The nanobody in this design run covered a mixed surface on a prophage protein from Lactococcus: strands bearing both hydrophobic and charged side chains, the loops beside them, and part of a helix. Every structure and binding effect described here was predicted by computer, not measured.

Target sequence: MSFDSYASWLDQLKTIGLSDIIFRVESEIKEDALYIEINDTQRIRSDNDYMIIGYTYQVRLYVTKSNSPFIEKVSEMLTEGLAEGKWDEKNQMYVYSGMISIAGKYET

Starting nanobody: QVQLQESGGGLVQPGGSLRLSCAASGSVDDILLTGWYRQPPGKQREWVATIDDNGKTEYADSVKGRFAISRDNAKNTVYLQMNDLKPEDTAVYYCNAQTPYGESWGQGTQVTVSS

The predicted pose of the binder on its target:
Amino acid sequence: MSFDSYASWLDQLKTIGLSDIIFRVESEIKEDALYIEINDTQRIRSDNDYMIIGYTYQVRLYVTKSNSPFIEKVSEMLTEGLAEGKWDEKNQMYVYSGMISIAGKYET
Amino acid sequence: QVQLQESGGGLVQPGGSLRLSCAASGSVDDILLTGWYRQPPGKQREWVATIDDNGKTEYADSVKGRFAISRDNAKNTVYLQMNDLKPEDTAVYYCNAQTPYGESWGQGTQVTVSS
């Protein structure tokens, strides 16, 4: 599945039923949640503009159960799905990581 | 959902200095780039300087060495220190913030460098 904006991707993520979707801000994670951060940006520079034209988002899915249906649902919304899960001792949850690249806005 | 407010513009003699401020409010954690642009009278808007969320700075060649962009994260404010001002620096200066949702612009502040 591909998305033409962060907003459209986030709208689809919100339909899954996770307890929380956290963007870049440090937060306590206690229930099934998705943490989103920006791994990289692609930028363009000209005499008139300096702007982001692409984003690579890194996600971490925290779930209480290793058979959570959220694993597949989130995996379908990423470029190469979720990687093999790991136990996170800090949060007492399973954590799955993945990435997606989404184009930024470009003005001509 | 980011609002930007510029301040610090005014009238200054050639060789003088000004510091512009761009205060951000709203969804400030979404901001990835903050920049200064300017529109000289009768000319196209041009890029001046940018600072990213890691503190990396970039400058247009025409202002390099004279202007310095900086960020105060506690105040959600970005500054443009303008030194050795020249008549060609006369413009309306705009603050811009870029987020994954798009960009936001301030209303601008006038800088006039008059001999």

Residues are numbered sequentially along each chain, not by an antibody scheme. All replacements were in the nanobody. Each candidate was built on the running best and compared with it, beginning with the starting design.

## Candidate 1: P100W

P100W was evaluated for its effect on binding, and the prediction was strongly unfavorable. In CDR3, P100 had rested against the target's Y6 and F23. With tryptophan, the complex could not be modelled reliably, perhaps because proline's compact, backbone-stiffening ring suited that spot.

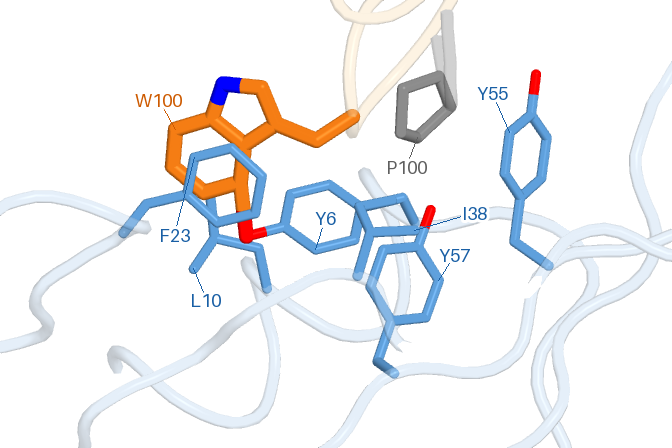
P100W near target Y6, F23 and Y55, with the old side chain in gray, the new in orange and target residues in blue. In every panel, a dashed line is a polar contact in that particular model; the description keeps to bonds found in a majority of the models.

## Candidate 2: D53T

D53T was likely a major setback for predicted binding. D53, in CDR2, had formed a salt bridge with the target's R24. Threonine has no charge to offer an arginine, which may be why no dependable binding arrangement emerged.

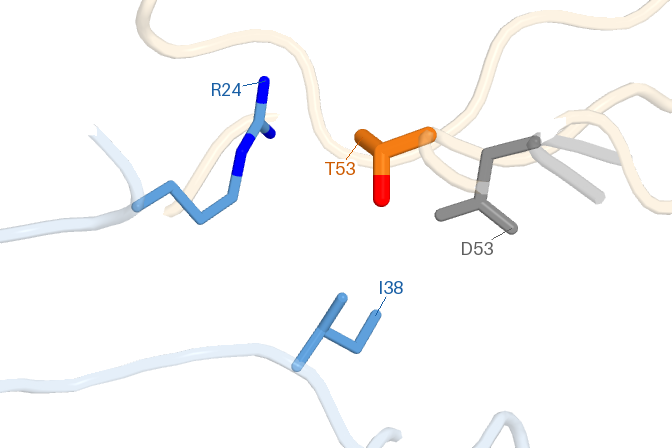
D53T beside target R24 and I38.

## Candidate 3: D52F and Y101R

Think of D52F with Y101R as a steep downgrade to predicted binding. CDR2's D52 had made a salt bridge with target R43, while CDR3's Y101 lay against Y6 and A7 of the target helix. The pair removed one charge and put another beside nonpolar surface. The resulting model was too uncertain to read, and either change could have been responsible.

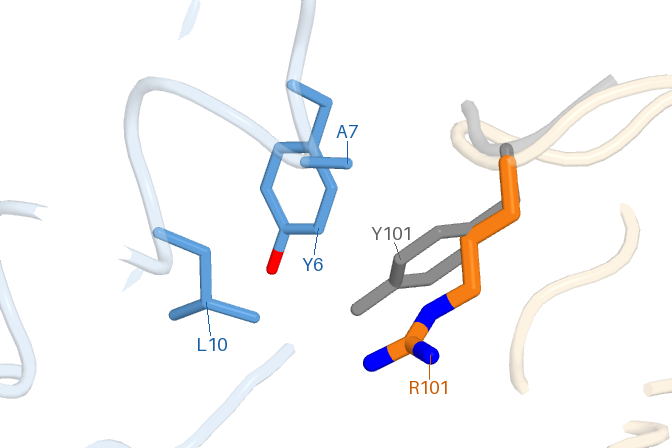
Y101R, overlaid on the earlier design's pose, near target Y6, A7 and L10.

## Candidate 4: L32F

With L32F, the complex seemed far more loosely bound in the prediction. CDR1's L32 had nestled against the target's I38, I52 and Y55. Phenylalanine is also hydrophobic, but its broad ring may not have fitted there, and the nanobody could not be placed with confidence.

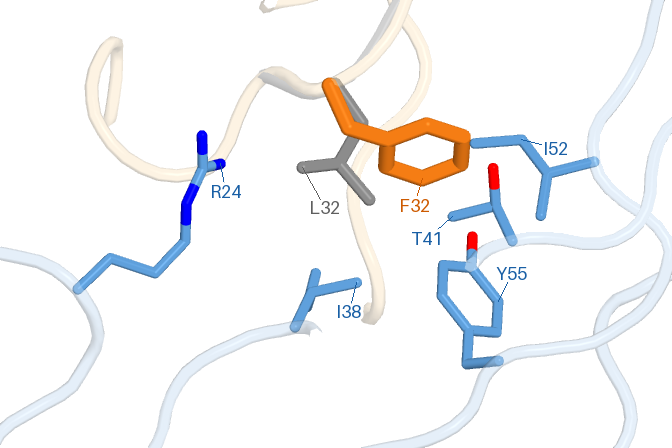
L32F, overlaid on the earlier design's pose, near target I38, I52 and Y55.

## Candidate 5: D30Y and Y101F

D30Y and Y101F were evaluated together, and the predicted effect was favorable. CDR1's D30 had only grazed the target's F23 and R24, whereas tyrosine packed against Y6 and F23. F101 kept the helix contacts with Y6 and A7 and added L10.

Both changes plausibly matched hydrophobic surface better, though their shares could not be separated here. Despite losing a backbone hydrogen bond from nanobody R45 to target N48, this became the running best.

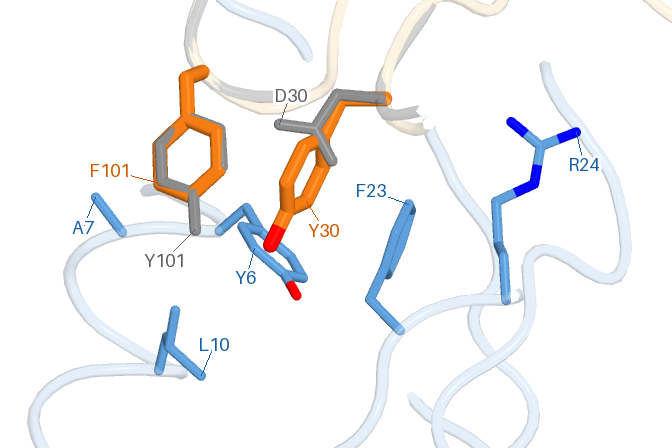
D30Y and Y101F with target Y6, A7, L10, F23 and R24.

## Candidate 6: P100K

P100K was likely a severe setback for modelled binding. Proline had been touching the target's Y6, and lysine gave no trustworthy complex. A long, charged chain was probably a poor substitute for a small ring on aromatic surface.

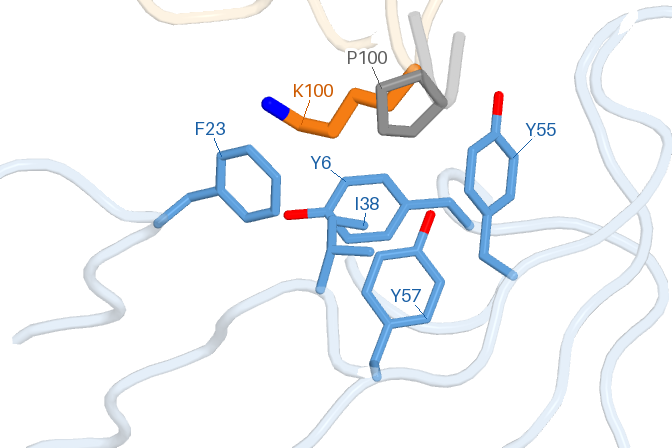
P100K near target Y6, F23 and Y55.

## Candidate 7: Y30W

Think of Y30W as a large downgrade to predicted binding. Tryptophan packed against the same target residues as tyrosine, Y6 and F23, so the contacts did not explain the drop.

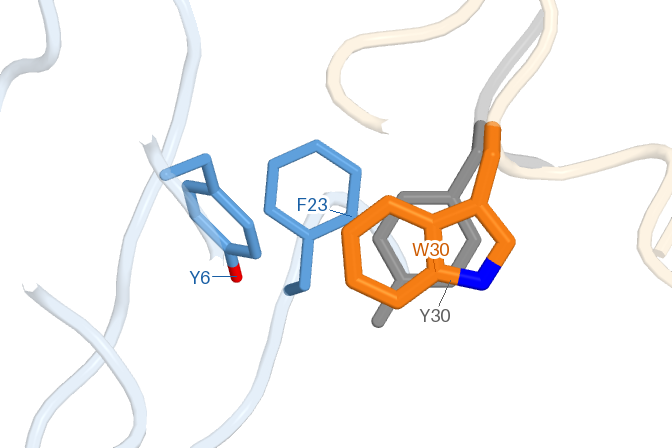
Y30W against target Y6 and F23.

## Candidate 8: L32I

With L32I, the modelled complex seemed more tightly bound. Isoleucine kept the target's I38 and I52 as partners but let go of Y55, which nanobody P100 picked up. The hydrogen bond from nanobody R45 to target N48 also returned. Isoleucine is leucine's size but branches nearer the backbone, so a subtle change of fit may have helped. This became the running best.

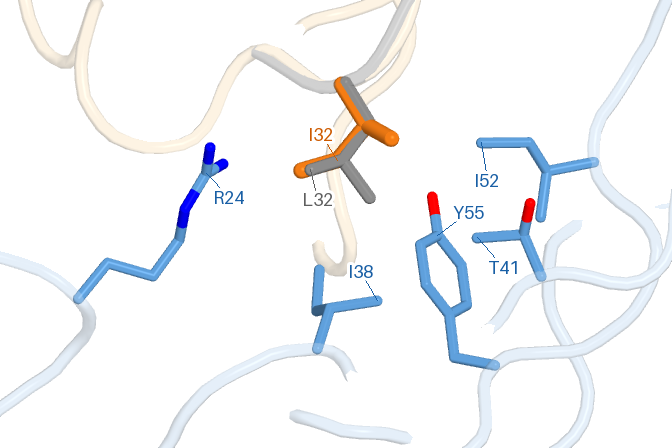
L32I near target I38, I52 and Y55.

## Candidate 9: Y30W and F101Y

Y30W and F101Y were assessed as a pair, and the computed verdict was strongly unfavorable. W30 held the target's F23 but lost Y6, and Y101 lost target L10. Backbone hydrogen bonds to target D47 and N48 disappeared, while one to R24 formed. Y30W had already fared badly alone, so the part played by F101Y was unclear.

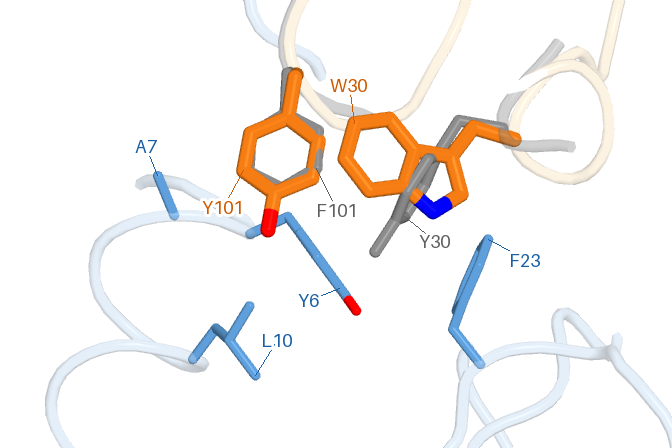
Y30W and F101Y with target Y6, A7, L10 and F23.

## Candidate 10: Y30D

Y30D was likely a major setback for predicted binding. Restoring the original aspartate removed the ring that had lain against target Y6 and F23, and left no reliable model. Because F101 stayed in place, this suggested that Y30 mattered in its own right.

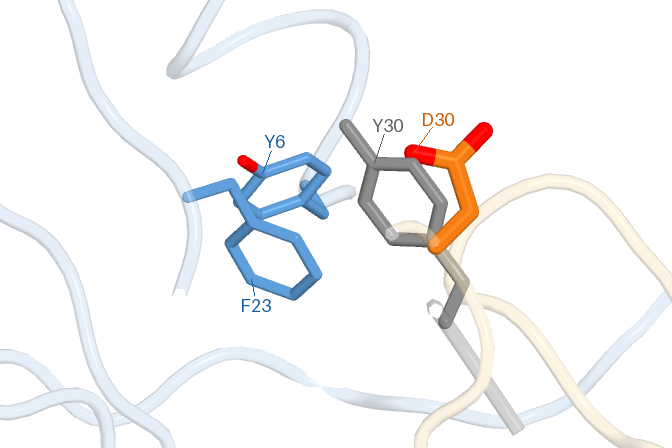
Y30D beside target Y6 and F23.

## Candidate 11: P100Y

Think of P100Y as a sharp downgrade to computed binding. Proline now sat among three target tyrosines, Y6, Y55 and Y57. Adding another might sound compatible, but no convincing complex resulted. As with tryptophan, bulk or lost loop rigidity could have been the cause.

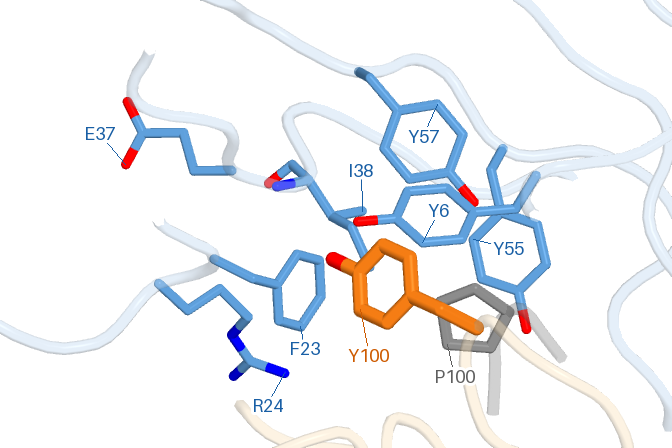
P100Y, overlaid on the earlier design's pose, near target Y6, Y55 and Y57.

## Candidate 12: D52Q

With D52Q, the predicted complex seemed much more loosely bound. Aspartate's salt bridge with target R43 vanished, and glutamine only brushed R43 and Y50. New hydrogen bonds elsewhere, to target R24 and Y50, did not compensate, and the one to N48 was lost. Position 52 apparently needed a negative charge, not just polarity.

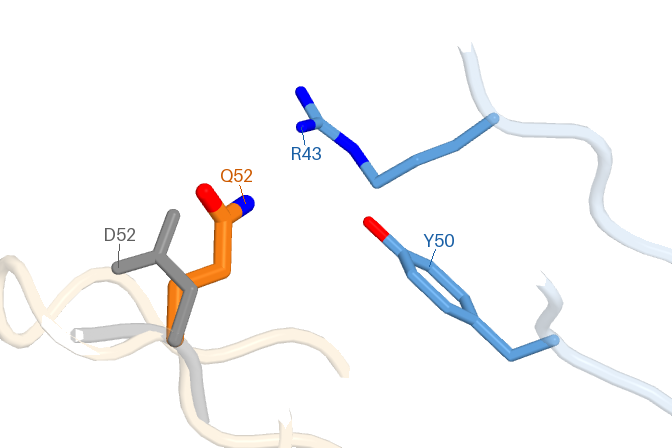
D52Q beside target R43 and Y50.

## Candidate 13: E103N

E103N was evaluated for its effect on binding, and the predicted call was favorable. CDR3's E103 had formed a salt bridge with target K105. Asparagine gave that up, instead packing against Y106 and E107 and hydrogen bonding to E107's backbone. A shorter, neutral side chain may have settled more easily beside that acidic residue.

Elsewhere, nanobody Y37 and E58 gained hydrogen bonds to target Y106 and Y50 respectively, and I32 regained target Y55. Nanobody D61 lost its salt bridge with target R45. This became the running best.

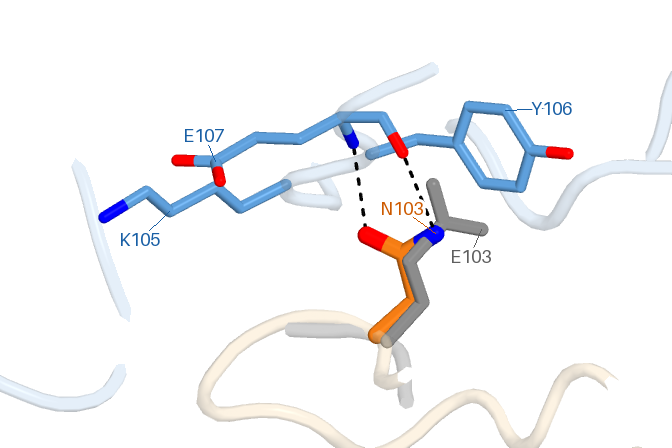
E103N with target K105, Y106 and E107.

## Candidate 14: E58Q and F101Y

E58Q with F101Y was likely a setback for modelled binding. In CDR2, Q58 still packed against target Y50 but lost glutamate's hydrogen bond to it and the salt bridge with target R45, which nanobody D61 took up. Y101 again lost target L10, and three nanobody residues lost contact with target Y106. Neither replacement could be blamed alone.

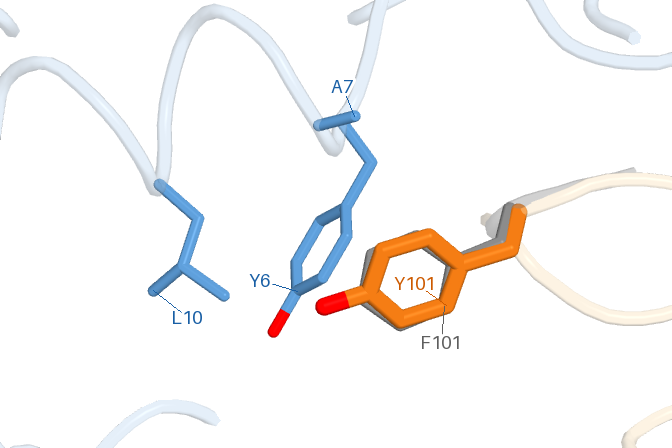
F101Y near target Y6, A7 and L10.

## Candidate 15: Y30S and F101R

Think of Y30S plus F101R as a downgrade to predicted binding. Tyrosine had packed against target F23, but serine scarcely reached F23 or R24. R101 kept only Y6 of the three helix partners, and contacts with target Y106 fell away. Reduced hydrophobic packing at either position may have contributed.

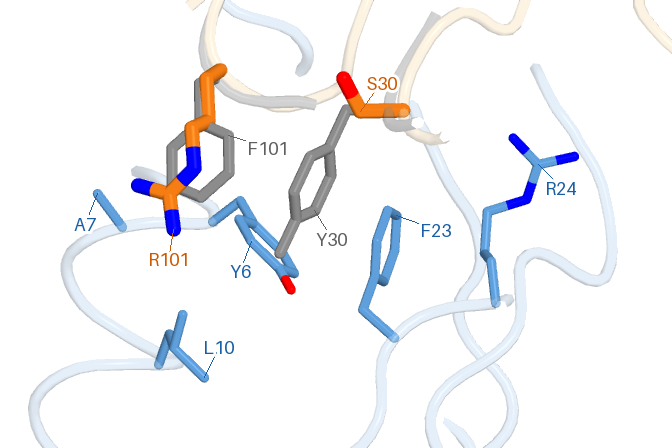
Y30S and F101R with target Y6, A7, L10, F23 and R24.

## Candidate 16: N96I

With N96I, the computed complex seemed more loosely bound. This CDR3 position was marginal to the interface: asparagine skimmed target Y106, and isoleucine skimmed M51. The cost may have been indirect. Nanobody Y37 lost its hydrogen bond to target Y106, nanobody R45 lost its bond to N48, and nanobody W47 switched its backbone partner from D47 to N48.

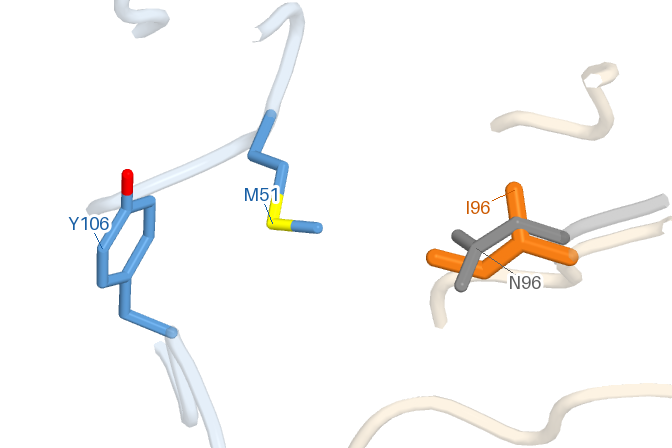
N96I near target M51 and Y106.

## Candidate 17: P100R

P100R was assessed for its effect on binding, and the prediction was strongly unfavorable. Proline had been surrounded by the target's Y6, F23, Y55 and Y57. Arginine, like the other three substitutes, yielded no dependable model, suggesting that this aromatic cluster called for a small, rigid partner.

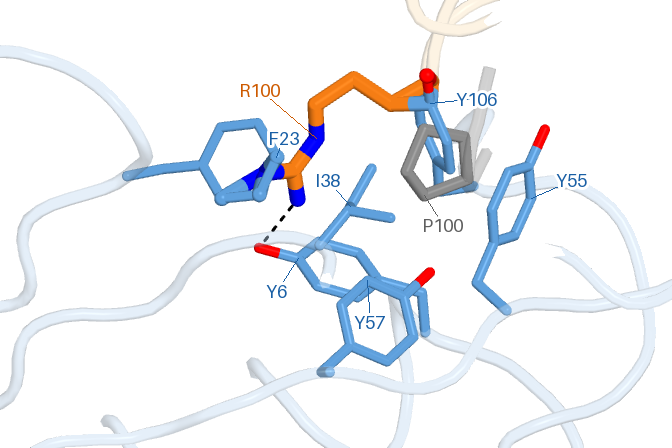
P100R near target Y6, F23, Y55 and Y57.

## What the target wanted

The best design overall was candidate 13, carrying D30Y, L32I, Y101F and E103N. It had a confidently modelled interface and was predicted to bind far better than the starting nanobody.

Final nanobody: QVQLQESGGGLVQPGGSLRLSCAASGSVDYIILTGWYRQPPGKQREWVATIDDNGKTEYADSVKGRFAISRDNAKNTVYLQMNDLKPEDTAVYYCNAQTPFGNSWGQGTQVTVSS

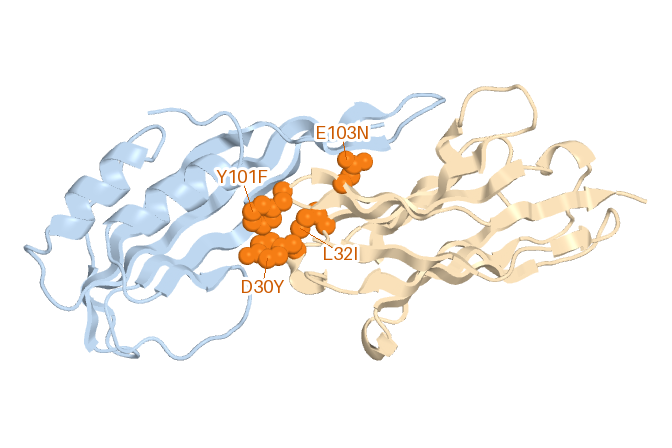
The final complex, with the target in pale blue, the nanobody in pale orange and side chains differing from the start as orange spheres.

On the target's hydrophobic surface, the predictions favored closely matched shapes: nanobody Y30 against F23, I32 against I38, I52 and Y55, and P100 in the aromatic cluster. Phenylalanine at 101 reached the helix's L10, although its benefit was never isolated.

Facing the target's arginines, they favored acids: nanobody D52 for R43, D53 for R24 and, less certainly, E58 for R45. Near target Y106 and E107, neutral N103 did better than a salt-bridging glutamate. Nanobody Y37, R45, W47 and Q98, never varied, held the target's stretch from D47 to I52 through packing and polar contacts.

The predictions argued against removing the charge at 52 or 53, putting bulky or basic residues at 100, and using phenylalanine at 32 or isoleucine at 96. At position 30, they favored keeping tyrosine over either aspartate or the larger tryptophan.